# Interface changes in a minibinder against a Vibrionaceae peptidase

The target was a Vibrionaceae peptidase, or possibly one domain of it.

Target sequence: MKIILLAVALSLTGCAQIQNYKTVDVALNTPLSTSIGGSFFSIAKTKDLPNAFGKADIYGGKVNLGHSELRYQGLTKDNQLILRYTDVTIHSDENVFTRYGNSSSTISSGYNGNIMVTHANKRDANISQLPPNTIEFLFPLNKKVLPISGYIVTIIEATPYDVKYTISQ

Starting binder sequence: SNITIYYEFEYLEKKDGRYISNLYIKRKIEIAFDEFLYYLKRAVKKFGILKINSIQYGEPDEDFGMIYRVTVESKKKLNGRYEEEN

Structure prediction before any mutation:
Amino acid sequence: MKIILLAVALSLTGCAQIQNYKTVDVALNTPLSTSIGGSFFSIAKTKDLPNAFGKADIYGGKVNLGHSELRYQGLTKDNQLILRYTDVTIHSDENVFTRYGNSSSTISSGYNGNIMVTHANKRDANISQLPPNTIEFLFPLNKKVLPISGYIVTIIEATPYDVKYTISQ
Amino acid sequence: SNITIYYEFEYLEKKDGRYISNLYIKRKIEIAFDEFLYYLKRAVKKFGILKINSIQYGEPDEDFGMIYRVTVESKKKLNGRYEEEN
Repeated sequence: MKIILLAVALSLTGCAQIQNYKTVDVALNTPLSTSIGGSFFSIAKTKDLPNAFGKADIYGGKVNLGHSELRYQGLTKDNQLILRYTDVTIHSDENVFTRYGNSSSTISSGYNGNIMVTHANKRDANISQLPPNTIEFLFPLNKKVLPISGYIVTIIEATPYDVKYTISQ
Repeated sequence: SNITIYYEFEYLEKKDGRYISNLYIKRKIEIAFDEFLYYLKRAVKKFGILKINSIQYGEPDEDFGMIYRVTVESKKKLNGRYEEEN
């Protein structure tokens, strides 16, 4: 019981665990359309910025982890949708110290009357983007339902020039 | 638990010093598109695939549910069925 009360109290101080997030850029369960070369959706991927304890930043900082995108490239004579899927991954070890930290100098008295200057340098985060992974594939129109990236794309209709669809979960 | 992944190559032709084949990636449990992409990347490395010419989204199969067909180019002739434990 006492350990449980302490855990609840720590939770009430706002020390949340790091979570990952996906944010789609279109309305769900709503008729949508796009033209040739246009995007069905883009999904941003993020996580909470880690603090000194490996918990979520209290200021709500986020780290970019990349995105996924699906594009309409056209329709074949055999009623196959030409779809392009791009996945971008970003590796980052960014935390509150690398984002909010500053280089600083501290001036202090030495033990024999000399002035000591202590210099603390901020570490920069290592951030790298892997090459984008782009795949183009044919999707039969008569299947209508494409599960992709944790979402469901439902094709309402397609022409050589545009496509109507919905996105659901 | 171990899940067996099947890579089945159907040789088509030799063109301009390269071999062209269809690759079918199969599993007893239906393969989701994201899982298919993972297995395709492994196949490219494992079999020395030089180029992916086309990908056909899931074709129905009596034994394996939904399978994907990939037309590929390679420096070596690829034909027959290969297994991988996962």

All structures and binding effects were predicted from computer models, not measured.

## The third strand and first helix

Step 1 made the change Q56E in the binder's third strand, where the glutamine hydrogen-bonded to target Q80. The variant ranked far lower than the starting design, which remained the baseline. It could not be placed reliably on the target, so no contacts explained the cost of trading an amide for a charged carboxylate.

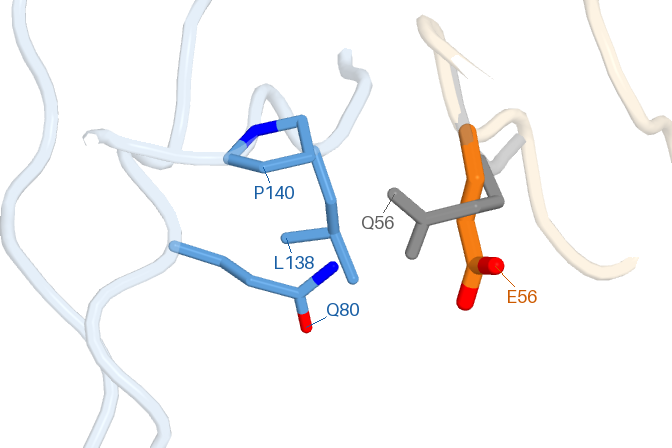
Binder change Q56E beside target Q80, L138 and P140, with the old side chain in gray, the new one in orange and target residues in blue. In every panel, a dashed line is a polar contact in that particular model; the text counts only contacts that most of the models share.

Step 2 combined F33I in the first helix with I55W in the third strand. F33 had rested against target F137 and I148, while I55 touched target I135 and F137 and shared a backbone hydrogen bond with L138. The pair was predicted to diminish binding greatly and was dropped. No dependable complex emerged. Shrinking one side chain and enlarging another may have spoiled the fit around target F137, but their effects could not be separated.

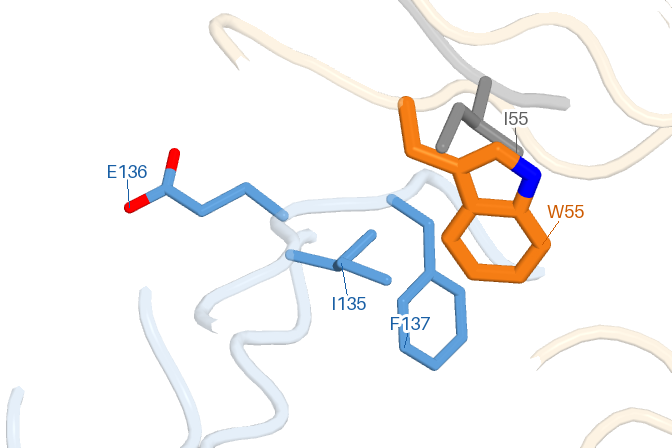
Binder change I55W with target I135, E136 and F137.

In step 3, K41L replaced a helix lysine that only grazed target N133. This was a far poorer predicted binder, and the baseline stood. Its placement was uncertain, and so faint an original contact did not account for the loss.

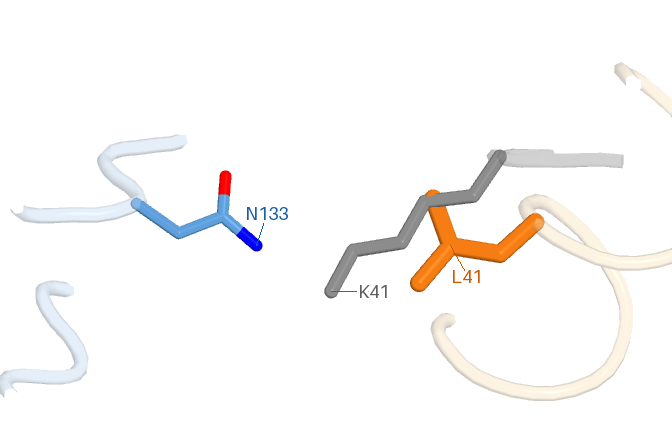
Binder change K41L beside target N133.

## The margins of the interface

Step 4 introduced Y68W in the fourth strand, where the tyrosine had no consistent target contact. The design ranked higher and became the baseline. W68 now lay against target F137, suggesting that the larger indole ring reached a hydrophobic surface that tyrosine could not.

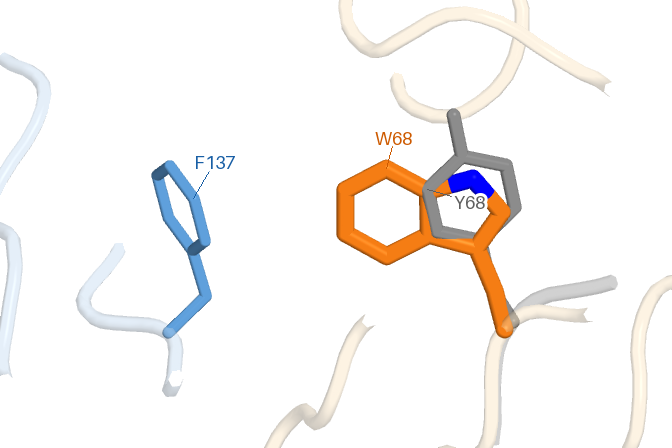
Binder change Y68W beside target F137.

Step 5 paired A32P, in the loop before the first helix, with R81K in the fifth strand. Neither original residue had engaged the target steadily. Together the changes were predicted to be helpful, and both were kept. The new residues also lacked steady contacts, leaving the gain unexplained. Proline may have stiffened the loop, but it was not tested alone.

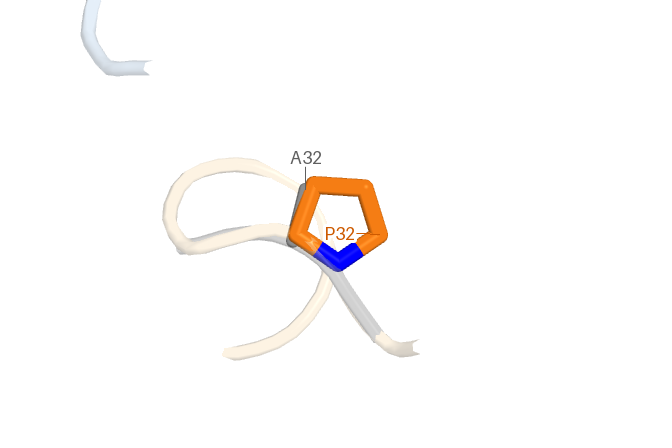
Binder change A32P, with no target residue near enough to draw.

Step 6 brought together I25V, Q56E, G58L and E85V. Binder Q56 had hydrogen-bonded to target Q80 and G58 had brushed target K143, while I25 and E85 had no lasting contacts. The set was predicted to boost binding and was carried forward.

E56 kept the Q80 bond and leaned on target L138, whereas the other new residues made no stable contact. Elsewhere, binder E30 gained a salt bridge to target K143, E30 and P32 met target P147, and binder Y57 left target F137 and L146. The gain may have come from this rearrangement, for which no single change could be credited. The earlier penalty of Q56E evidently depended on the surrounding sequence.

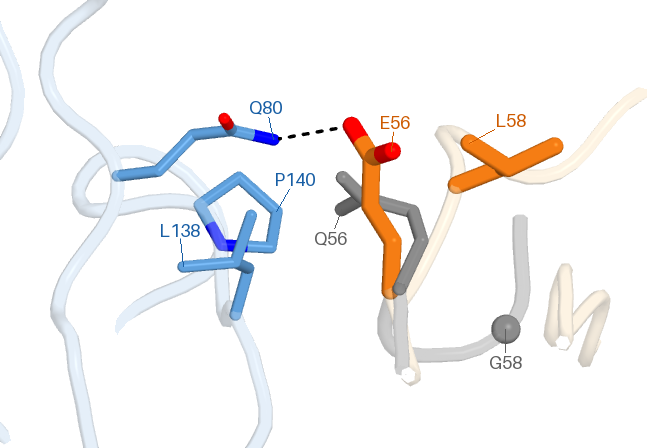
Binder changes Q56E and G58L with target Q80, L138 and P140.

## Polar contacts with target Q80 and K143

Step 7 tested K41V and E56H. The lysine had lightly touched target N133, and the glutamate had contacted target Q80 and L138. The variant ranked lower and was set aside. V41 had no steady partner, H56 retained only L138, and binder D34 settled against target S149. Losing the Q80 bond may have contributed, but so may replacing K41 with a hydrophobic residue, as in step 3.

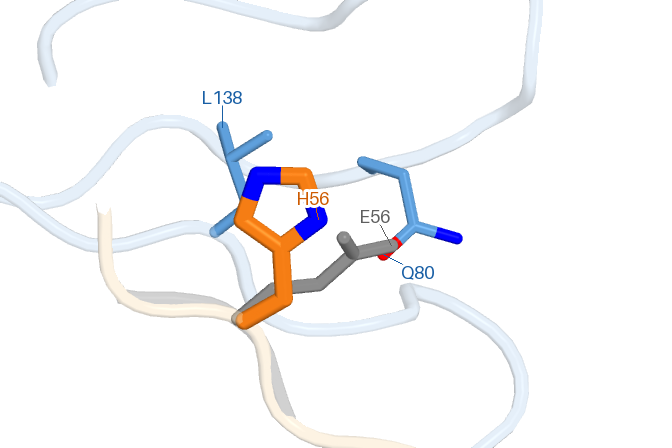
Binder change E56H with target Q80 and L138.

In step 8, E30M altered the loop residue that paired with target K143 and touched P147, while E56D shortened the side chain contacting target Q80 and L138. The result was a much poorer predicted binder, and neither change was retained. M30 lay against target F139 and P147 without the salt bridge, and D56 touched L138 but not Q80. New nonpolar contact apparently did not make up for the lost polar interactions, although this step could not apportion the cost.

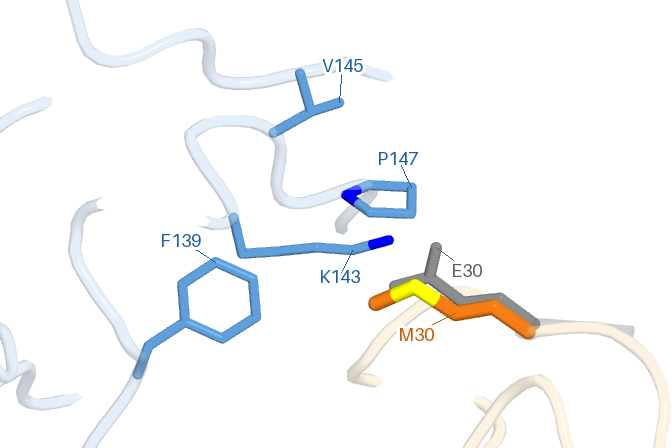
Binder change E30M with target F139, K143, V145 and P147.

## The helix start and the hydrophobic patch

Step 9 combined D34E and I55V. Binder D34 had hydrogen-bonded to the backbone of target S149, and I55 had touched target F137 while pairing with the L138 backbone. The changes were predicted to be harmless but offered no gain, so the baseline stayed. All those contacts survived, and V55 also met target I135, consistent with both sites accepting similar chemistry at a different length.

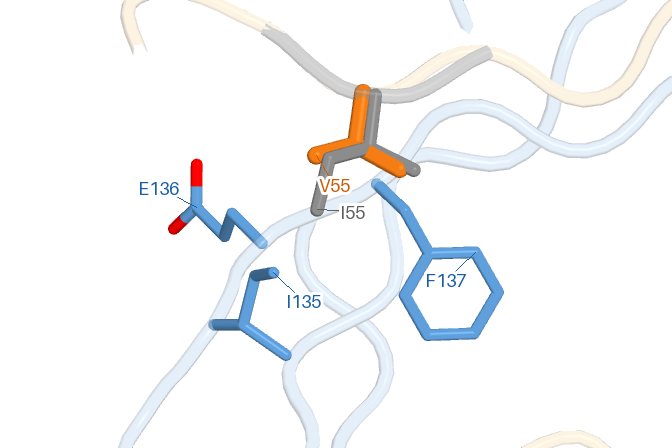
Binder change I55V with target I135, E136 and F137.

Step 10 altered the same two residues, with the same initial contacts, through D34P and I55V. This design ranked far lower and was discarded. It yielded no credible bound arrangement. Because valine had been tolerated beside E34, proline was the likelier cause: its side chain cannot hydrogen-bond to target S149, and its ring restricts the backbone.

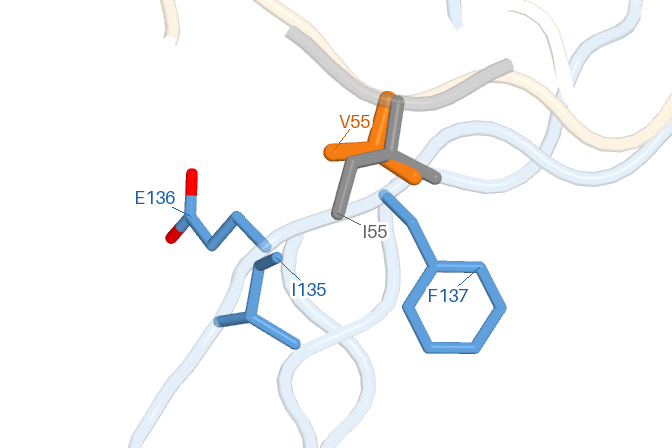
Binder change I55V shown against target I135, E136 and F137.

Step 11 made I55L alone, at the residue facing target F137 and L138. The ranking was essentially unchanged, and the baseline kept isoleucine. Like valine, leucine preserved both contacts and added target I135, suggesting that several branched aliphatic side chains suited this patch.

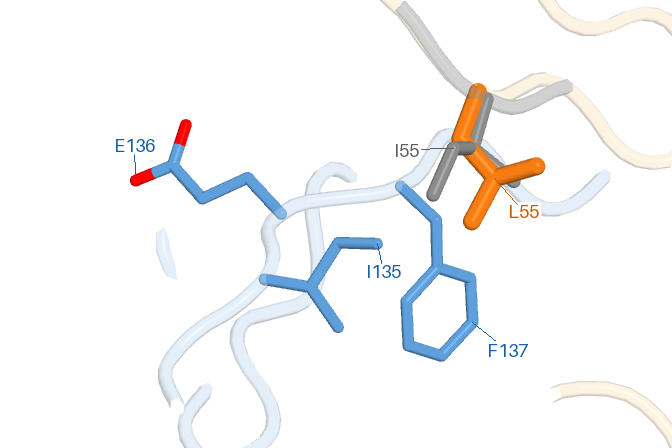
Binder change I55L with target I135, E136 and F137.

## Along target L138 to P147

Step 12 joined Y57W to L58V. Binder Y57 had shared a backbone hydrogen bond with target L138 and touched F139, P140 and K143, while L58 had no regular partner. The variant was a better predicted binder and became the baseline. W57 kept all but the F139 contact, and V58 remained unengaged. Binder D34 now pressed against target Y85, and E56 against target Q80. The pair may have seated the binder more snugly, though neither change was isolated.

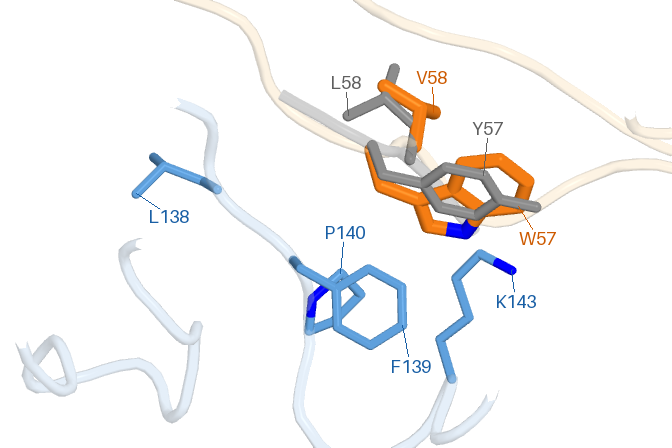
Binder changes Y57W and L58V with target L138, F139, P140 and K143.

Step 13 applied P32T and I55L. The proline had rested on target P147, and the isoleucine had contacted target I135, F137 and the L138 backbone. The combination was predicted to be very harmful and was rejected. No trustworthy complex was obtained. Since I55L had been harmless on the previous baseline, suspicion fell on losing the proline, with its rigidity and its contact with P147.

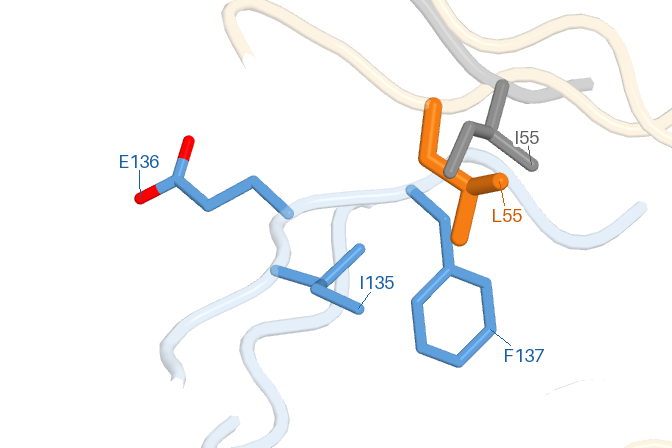
Binder change I55L shown against target I135, E136 and F137.

Step 14 tested E56D alone, where glutamate hydrogen-bonded to target Q80 and lay against Q80 and L138. The design ranked about level with the baseline, which was retained. D56 touched only L138, and binder W57 lost its backbone bond to that residue. The Q80 bond thus seemed dispensable here, pointing to E30M as the main liability in step 8, although the baselines differed.

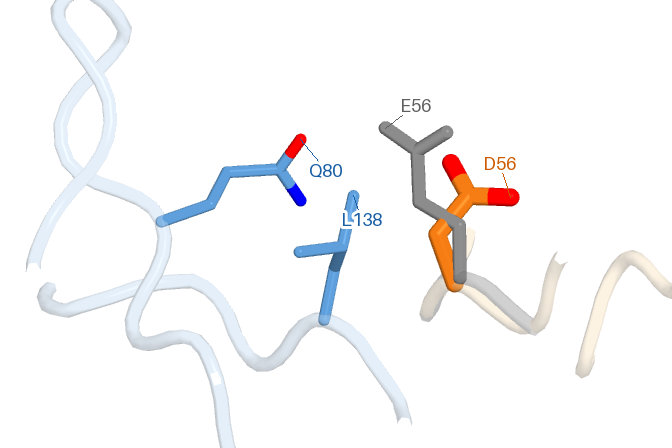
Binder change E56D with target Q80 and L138.

In step 15, W57A removed the ring from a residue that touched target P140 and K143 and paired with the L138 backbone. Predicted binding was sharply diminished, so tryptophan stayed. A57 kept the backbone bond and touched target F139, but the binder shifted. Its D34, I55 and E56 lost their packing against target Y85, I135 and Q80, respectively, while its E59 hydrogen-bonded to target N142 and its M66 met target K143. A large aromatic residue probably helped to hold the whole interface in position.

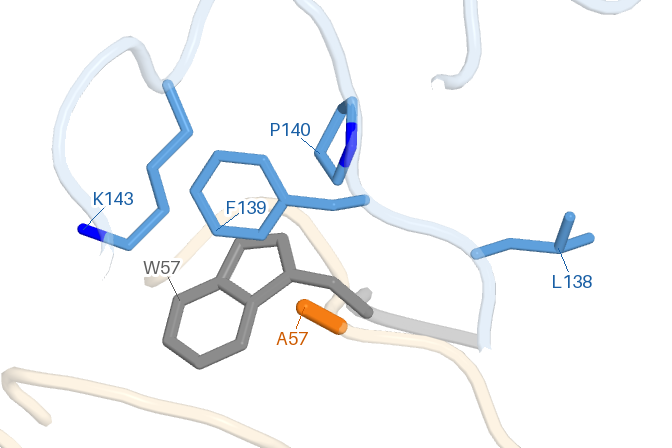
Binder change W57A with target L138, F139, P140 and K143.

## The interface as a whole

The best design came from step 12 and ranked far higher than the start. It carried I25V, A32P, Q56E, Y57W, G58V, Y68W, R81K and E85V.

Final binder sequence: SNITIYYEFEYLEKKDGRYISNLYVKRKIEIPFDEFLYYLKRAVKKFGILKINSIEWVEPDEDFGMIWRVTVESKKKLNGKYEEVN

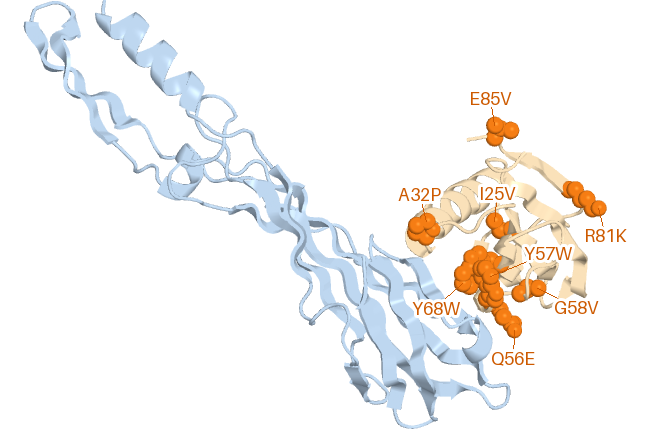
The final complex, with the target in pale blue, the binder in pale orange and side chains that differ from the start as orange spheres.

The predictions favored a binder that paired its third strand with the backbone of target L138 and covered target Y85, I135, F137 and I148 with hydrophobic side chains. That cover came from binder F33, L37, a branched aliphatic residue at 55 and tryptophan at 68. They also favored a large aromatic at binder position 57 against target P140 and K143, glutamate at 30 opposite K143, proline at 32 against P147, and an acidic residue at 34 near S149. At binder position 56, glutamate and aspartate served about equally in the final background.

The changes to avoid, by these predictions, were alanine at 57 and leucine at 41. Less certainly, because they were tested only in combinations, the same applied to methionine at 30, threonine at 32, proline at 34, and the pairs F33I with I55W and K41V with E56H.